The target is an anti-sigma factor antagonist from Desulfobacterales: MELSKKDVDGTVVVSVRGKLDTVAASEFEKYIVEQVDKSENSLIVNMSELIYIASAGLRAVLAATKKLREKQKDILLVGLQKTVKDVFKIAGFLSFCKVFDTEESALEQI

The starting binder is a nanobody, numbered sequentially along its chain: QVQLVESGGGVVQPGRSLRLSCAASGSVSIIDIMGWYRQAPGKQRELVASIFLELDLTNYADSVKGRFTISRDNSKNTMYLQMNSLKPEDTAVYYCYALSLSGIAISAENVPLYWGQGTQVTVSS

The two are predicted to dock like this:
Amino acid sequence: MELSKKDVDGTVVVSVRGKLDTVAASEFEKYIVEQVDKSENSLIVNMSELIYIASAGLRAVLAATKKLREKQKDILLVGLQKTVKDVFKIAGFLSFCKVFDTEESALEQI
Amino acid sequence: QVQLVESGGGVVQPGRSLRLSCAASGSVSIIDIMGWYRQAPGKQRELVASIFLELDLTNYADSVKGRFTISRDNSKNTMYLQMNSLKPEDTAVYYCYALSLSGIAISAENVPLYWGQGTQVTVSS
């Protein structure tokens, strides 16, 4: 799993690549929660190069969502691959997170 | 193995309230998310409300925000949907669902979702 971040006009965009497995999930959670704690804005997470996510990774996304909602902000997920997106739809995860095809479209909603 | 049993449906007049219950039994400790879907005649099933139990993180469809409240009683393994200010458009079969996130690789073919059999809600004068 590879993590990186950038700032776009005061909004942090985190990119996650590869496999977000059970071992990687705690590192991912710490990384995104740190960005949530430092920022006044919503968080964008680009998942376009994420090929696998374990249940612990999904829990990390929901934990970040809760922290963001305490500030009246949201987590915005970008580029979910079809298999991941289909599971999110069936499980009702799309009601917890906003989902976009591109970073540009997510930034327009901030 | 999780079993879900809904109750509390019925026929009510517009503006009235109902409370739906969903009792969970079996391997209830594995449940991470619970919620409600509904299906009106000729429409696809739609999400109404959900809760991530570990964090009490809730979400609602826009059409029910401010009118419906999801809650739970952990001592009874029961989730509730309080439905206030009911409208004819709320008429549907309401399904409880549960999702386990424990130890899985997520795929569309093997999502550990559990469904109740549904309870009818009819809002009509």
């Amino acid at each position: 799993m590879e993590l990186s971040k950038k700032d776009v006009d005061g909004t942090v965009v985190v990119s996650v690549r590869g496999k977000l497995d059970t071992v990687a999930a705690s590192e991912f959670e710490k990384y995104i929660v740190e960005q949530v704690d430092k920022s006044e804005n919503s968080l964008i997470v680009n998942m376009s190069e994420l090929i696998y996510i374990a249940s612990a990774g999904l829990r990390a996304v929901l934990a970040a969502t809760k922290k963001l909602r305490e500030k009246q902000k949201d987590i915005l997920l970008v580029g979910l691959q079809k298999t991941v997106k289909d599971v999110f739809k069936i499980a009702g995860f799309l009601s917890f997170c906003k989902v976009f095809d591109t970073e540009e479209s997510a930034l327009e909603q901030i | 193995q999780v079993q879900l049993v809904e109750s509390g449906g019925g026929v009510v007049q517009p503006g009235r309230s109902l409370r739906l219950s969903c009792a969970a039994s079996g391997s209830v400790s594995i449940i991470d998310i619970m919620g409600w879907y509904r299906q009106a005649p000729g429409k696809q099933r739609e999400l109404v409300a959900s809760i991530f139990l570990e964090l009490d993180l809730t979400n609602y469809a826009d059409s029910v925000k401010g009118r419906f409240t999801i809650s739970r009683d952990n001592s009874k393994n029961t989730m509730y949907l309080q439905m206030n200010s009911l409208k004819p458009e709320d008429t549907a079969v309401y399904y409880c669902y549960a999702l386990s996130l424990s130890g899985i690789a997520i795929s569309a073919e093997n999502v550990p979702l559990y469904w109740g059999q549904g309870t009818q809600v009819t809002v009509s004068s």

All structures and outcomes here are computed predictions, untested by experiment.

## Variant 1: L101→Y

In the binder's CDR3, L101 rests against target R59 and F93 and makes a backbone hydrogen bond to S55. The L101→Y variant is predicted to bind about as well as the start. Tyrosine keeps the bond and F93 but trades R59 for packing on S55, and binder D32 loses its salt bridge to target R59. Gains and losses may cancel. The start remains the parent sequence, which changes only when a variant improves on it.

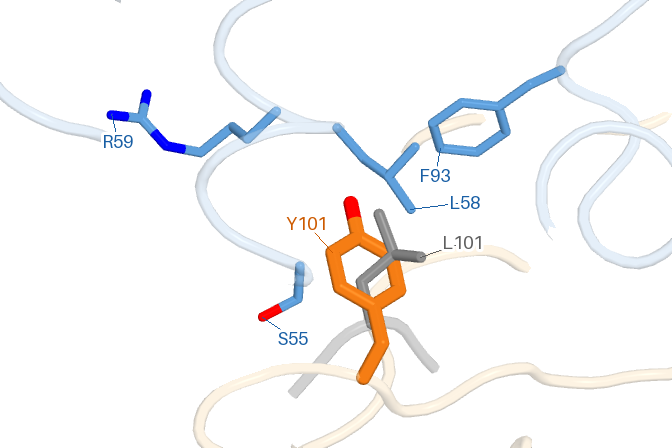
L101→Y near target S55, L58, R59 and F93, with the old side chain gray, the new one orange and target residues blue. In every panel, a dashed line is a polar contact in that particular model; only those that persist from model to model count as bonds in the text.

## Variant 2: I33→F

I33, in CDR1, touches target F93. I33→F is predicted to stabilize the complex. The ring meets target L62 and A91 instead, probably spanning more of this hydrophobic surface. The mutation joins the parent sequence.

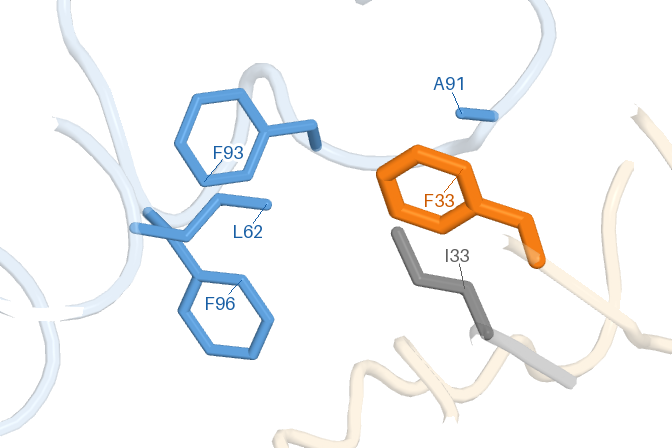
I33→F near target L62, A91, F93 and F96.

## Variant 3: L57→N, Y97→R

L57 in CDR2 contacts target L62, K66 and F96, while Y97 in CDR3 touches target A91 and hydrogen-bonds to its backbone. The computed verdict on the pair is destabilizing. The binder shifts: asparagine bonds to target R69 but leaves L62 and K66, and arginine bonds to the target's I90 backbone. These polar contacts apparently cannot replace the lost packing.

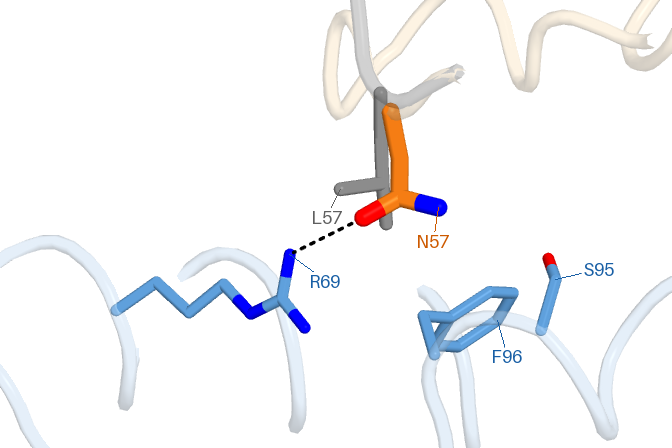
L57→N near target R69, S95 and F96, with the old binder overlaid on the new pose.

## Variant 4: A105→E

A105, in CDR3, makes a backbone hydrogen bond to target Y52. A105→E appears inconsequential for predicted binding. Glutamate lies against that tyrosine instead, perhaps an even exchange, and is not kept.

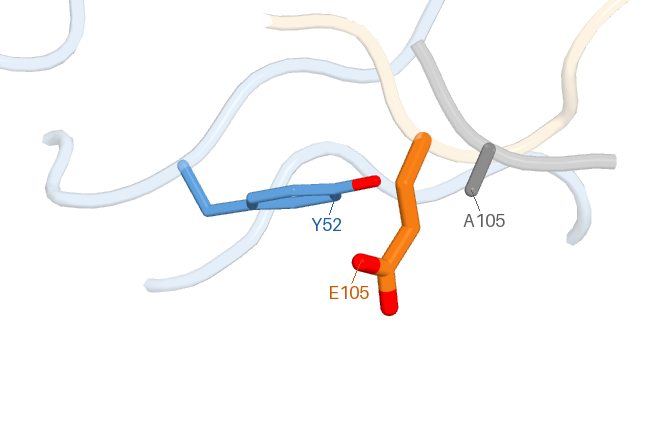
A105→E beside target Y52, with the old binder overlaid on the new pose.

## Variant 5: L55→W

L55, in CDR2, touches target L62 and A63 and makes a backbone hydrogen bond to K66. With L55→W, the modelled interface binds worse. Tryptophan retains the packing but loses the bond, suggesting that its bulk fits poorly against this helix.

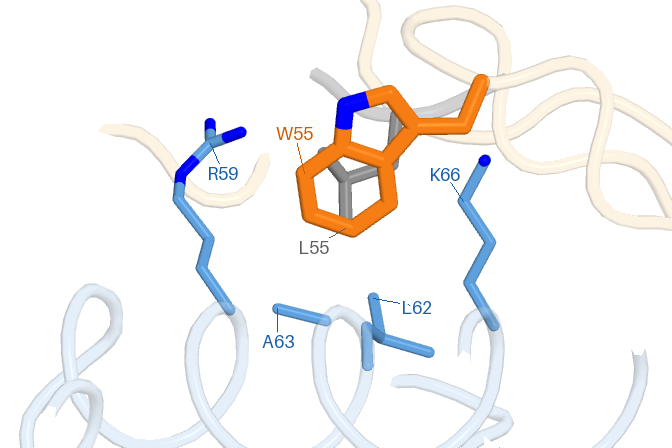
L55→W near target R59, L62, A63 and K66.

## Variant 6: F33→L, F52→W, S107→T

Binder F33 contacts target L62 and A91, F52 in CDR2 contacts target R59 and L62, and S107 in CDR3 grazes target V87. Together, the mutations are predicted to destabilize the complex. Leucine keeps only target A91, and threonine remains peripheral. Tryptophan reaches target A91, F93 and F96 but leaves R59, which also loses its salt bridge with binder E54. Redistributing bulk may spoil the fit.

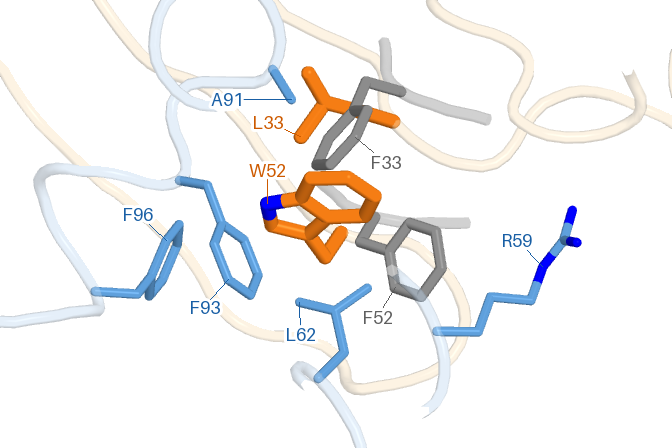
F52→W and F33→L near target R59, L62, A91, F93 and F96.

## Variant 7: F33→T, F52→S, T58→S

Binder F33 and F52 share target L62, while T58 in CDR2 only brushes target F96. The computed verdict is strongly destabilizing. No reliable binding arrangement emerges, so the new contacts are unknown. Replacing both rings with small polar groups plausibly removes much of the hydrophobic core.

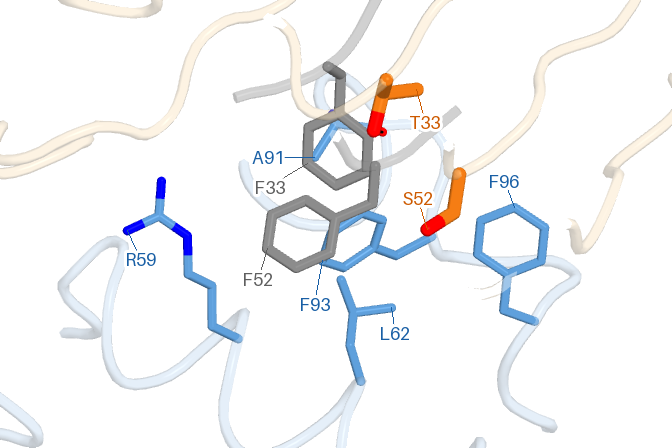
F33→T and F52→S with target R59, L62, A91, F93 and F96.

## Variant 8: L57→I, Y97→V

Binder L57 lies against target L62, K66 and F96, and binder Y97 against target A91. These mutations appear highly detrimental to predicted binding. In a shifted pose, isoleucine keeps only target F96 and valine finds no lasting partner. Shape and reach seem to matter, since both replacements are hydrophobic.

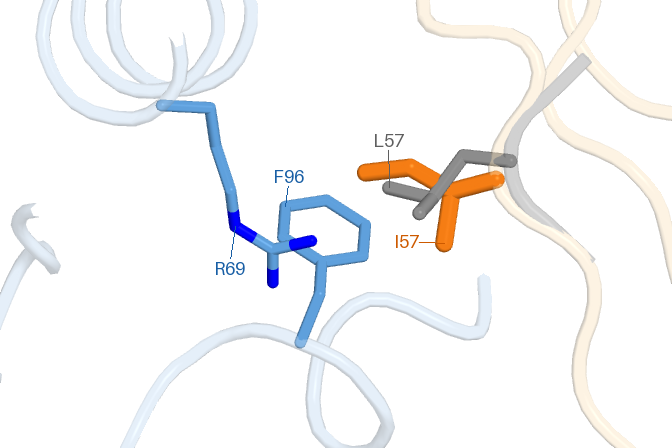
L57→I near target R69 and F96, with the old binder overlaid on the new pose.

## Variant 9: A108→L

A108, in CDR3, scarcely reaches target T83 and V87. The A108→L variant is expected to bind much like the parent sequence. Leucine packs against target D86, V87 and I90, but binder V111 loses its hold on target V87, possibly offsetting the gain.

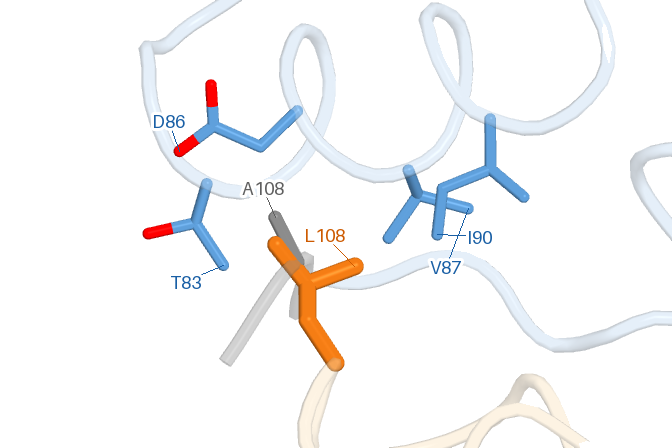
A108→L near target T83, D86, V87 and I90.

## Variant 10: F52→Y, A105→E

Binder F52 touches target R59 and L62, and binder A105 bonds through its backbone to target Y52. The pair stabilizes the modelled complex and enters the parent sequence. The new tyrosine keeps target L62, glutamate rests on target Y52, and binder F33 and S50 gain target F96. Since A105→E alone is neutral, the benefit probably requires F52→Y, alone or in combination.

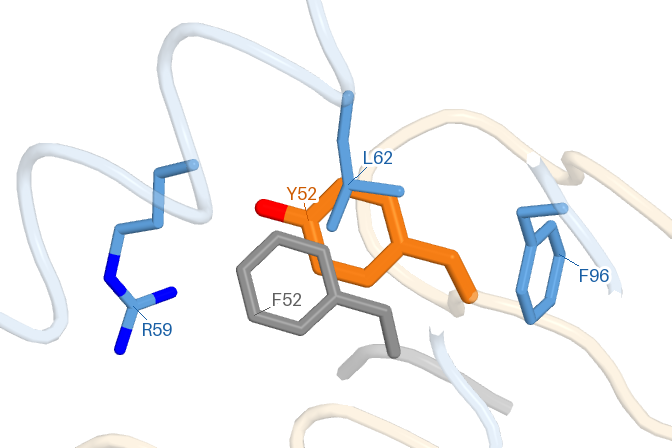
F52→Y near target R59, L62 and F96.

## Variant 11: Y52→F, I104→G, P112→K

Binder Y52 touches target L62. In CDR3, I104 makes a backbone hydrogen bond to target Y52, and P112 has no consistent partner. The predicted verdict is strongly stabilizing, and all three mutations are carried forward.

The pose shifts, with the restored phenylalanine contacting target R59, L62 and F93, and binder F33 gaining target V87 and A91. Glycine bonds backbone to backbone with target S55, while lysine makes no stable contact. Glycine's flexibility may let CDR3 settle more closely, although no variant isolates its effect.

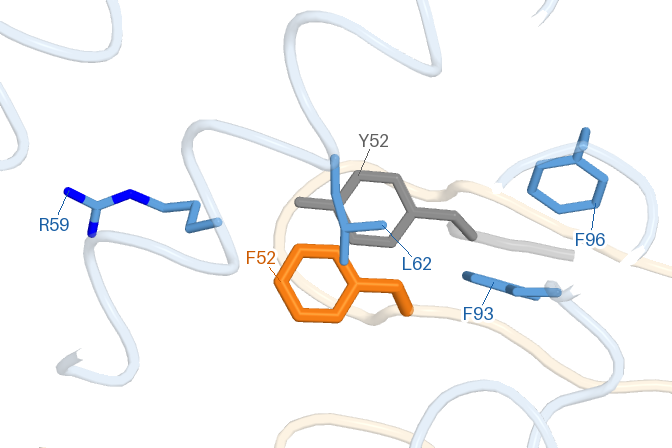
Y52→F near target R59, L62, F93 and F96.

## Variant 12: E54→D, G104→M

E54, in CDR2, forms a salt bridge with target R59, and binder G104 bonds to target S55. The mutations appear very detrimental to modelled binding. Aspartate preserves the bridge, but methionine's backbone bonds to target Y52 instead. Losing glycine may reshape the loop, though the shorter acid could also contribute.

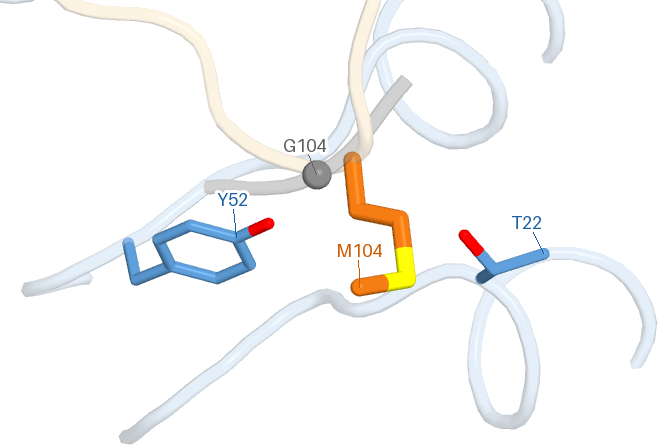
G104→M near target T22 and Y52.

## Variant 13: L57→S, S107→R

Binder L57 now contacts target L62, K66 and F93, while binder S107 skims target T83. This variant is predicted to bind far worse. Serine only grazes target F96, and arginine finds no steady partner. Lost leucine packing is the likelier cause, consistent with the earlier replacements there.

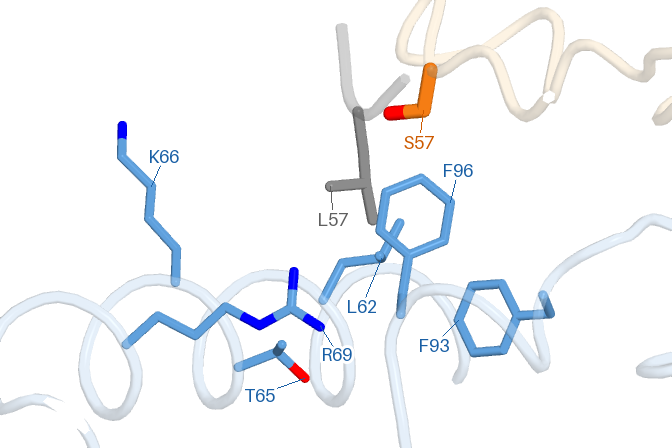
L57→S near target L62, T65, K66, R69, F93 and F96.

## Variant 14: F33→I, E105→P, I106→L

Binder F33 covers target L62, V87, A91 and F93, and binder E105 bonds to target Y52. I106, in CDR3, nestles among target A54, S55, L58, T83 and V84. The mutations greatly destabilize the predicted complex. As the binder shifts, isoleucine touches only target F93 and F96, and leucine leaves target T83 and V84 for I53 and V87. Proline, which lacks a backbone NH, loses the bond to target Y52. Any of these could contribute.

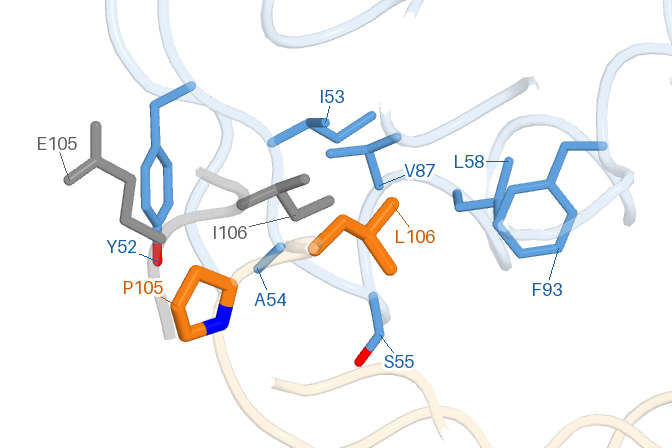
I106→L and E105→P near target Y52, I53, A54, S55, L58, V87 and F93.

## Variant 15: L99→M

L99, in CDR3, sits against target V87 and I90. The computed verdict on L99→M is strongly destabilizing. Methionine meets target A91 instead, the pose moves, and binder F33 loses target V87 and A91. Leucine's branched shape may hold the surrounding interface in register.

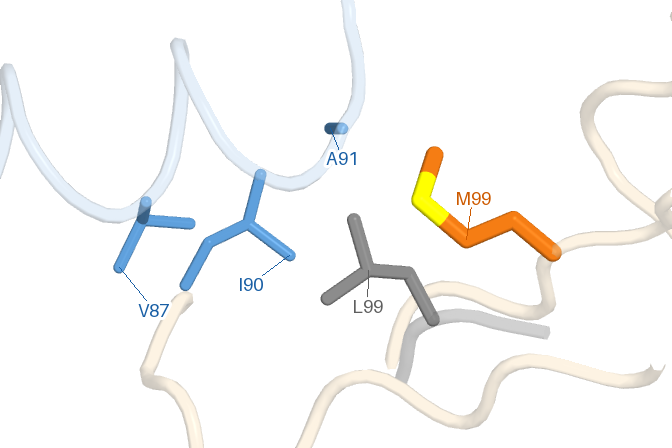
L99→M near target V87, I90 and A91.

## Variant 16: F52→E, I106→N

Binder F52 covers target R59, L62 and F93, while the closely packed binder I106 also bonds to the target's I53 backbone. The pair appears severely detrimental to predicted binding. In an altered pose, glutamate retains only target L62, and asparagine merely brushes target Y52, I53 and A54. Polar groups probably suit these largely nonpolar sites poorly.

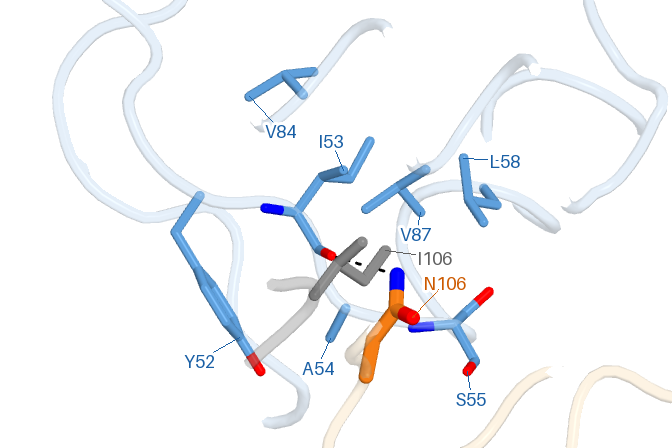
I106→N near target Y52, I53, A54, S55, L58, V84 and V87.

## Variant 17: L99→F

Binder L99, which contacts target V87 and I90, now becomes aromatic. With L99→F, the modelled interface binds far worse. The ring lands on target A91 and F93 as the pose shifts, and binder F33 again loses target V87 and A91. As with methionine, hydrophobicity seems insufficient without the matching shape.

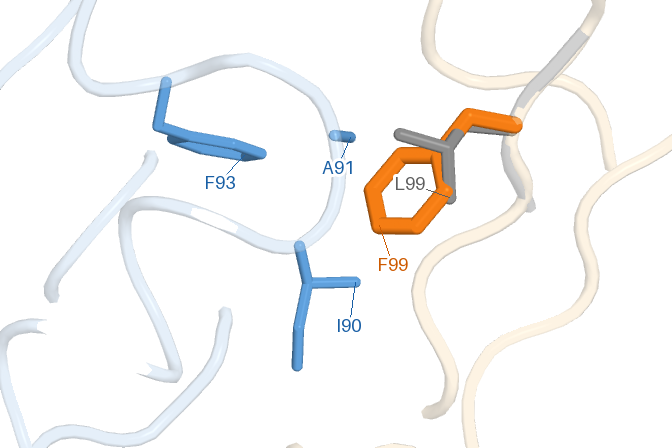
L99→F near target I90, A91 and F93, with the old binder overlaid on the new pose.

## Variant 18: S50→T, F52→Y

S50, in CDR2, touches target A91 and bonds to its backbone, while binder F52 contacts target R59, L62 and F93. The pair is predicted to destabilize the complex. Both keep their contacts and threonine adds target G92 and F93, though binder L47 and Y97 lose packing. The contacts do not clearly explain the result, but any benefit of tyrosine seems to depend on context.

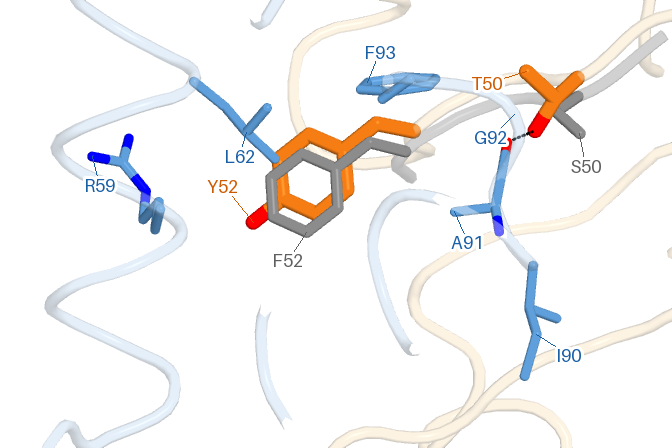
F52→Y and S50→T near target R59, L62, I90, A91, G92 and F93.

## Variant 19: E54→Q, G104→Q

Binder E54 pairs with target R59, and binder G104 bonds to target S55. The predicted verdict is strongly destabilizing. The backbone bond survives, but the salt bridge disappears and the pose shifts. Lost charge, reduced loop flexibility or both may be responsible.

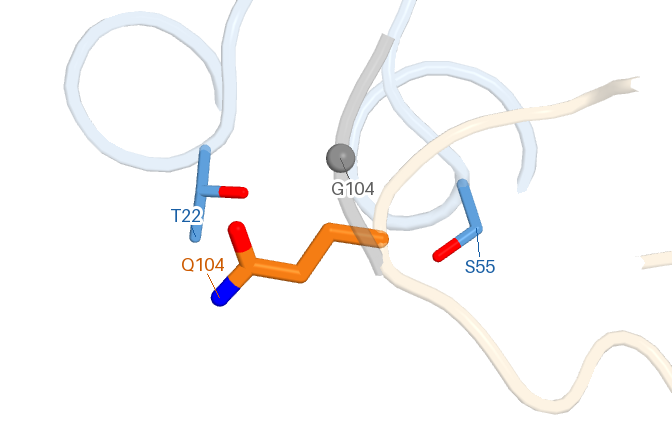
G104→Q near target T22 and S55.

## The final design

The best design is variant 11, predicted to bind far better than the start. It carries I33→F, I104→G, A105→E and P112→K: QVQLVESGGGVVQPGRSLRLSCAASGSVSIIDFMGWYRQAPGKQRELVASIFLELDLTNYADSVKGRFTISRDNSKNTMYLQMNSLKPEDTAVYYCYALSLSGGEISAENVKLYWGQGTQVTVSS

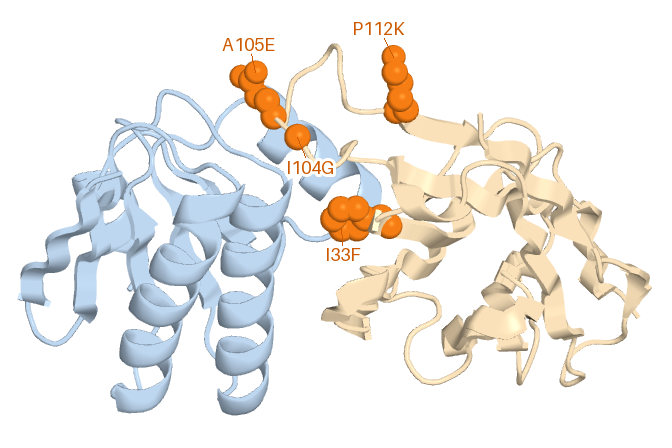
The final complex, with the target pale blue, the binder pale orange and side chains that differ from the start as orange spheres.

## What this target wants

The predictions favor closely fitted hydrophobic side chains over target L62, V87, I90, A91 and F93. On the binder, single mutations support phenylalanine at 33 and leucine at 55 and 99. Combined mutations suggest phenylalanine at 52 in the final pose, leucine at 57, tyrosine at 97 and isoleucine at 106.

Around this core, the predictions favor glutamate at binder 54 facing target R59, and a CDR3 with glycine at 104 whose backbone bonds to target Y52, I53 and S55. They disfavor small or polar replacements in the core, tryptophan at binder 55, and even hydrophobic swaps that displace the pose. Extra contacts at the edge, as at binder 108, need not improve predicted binding.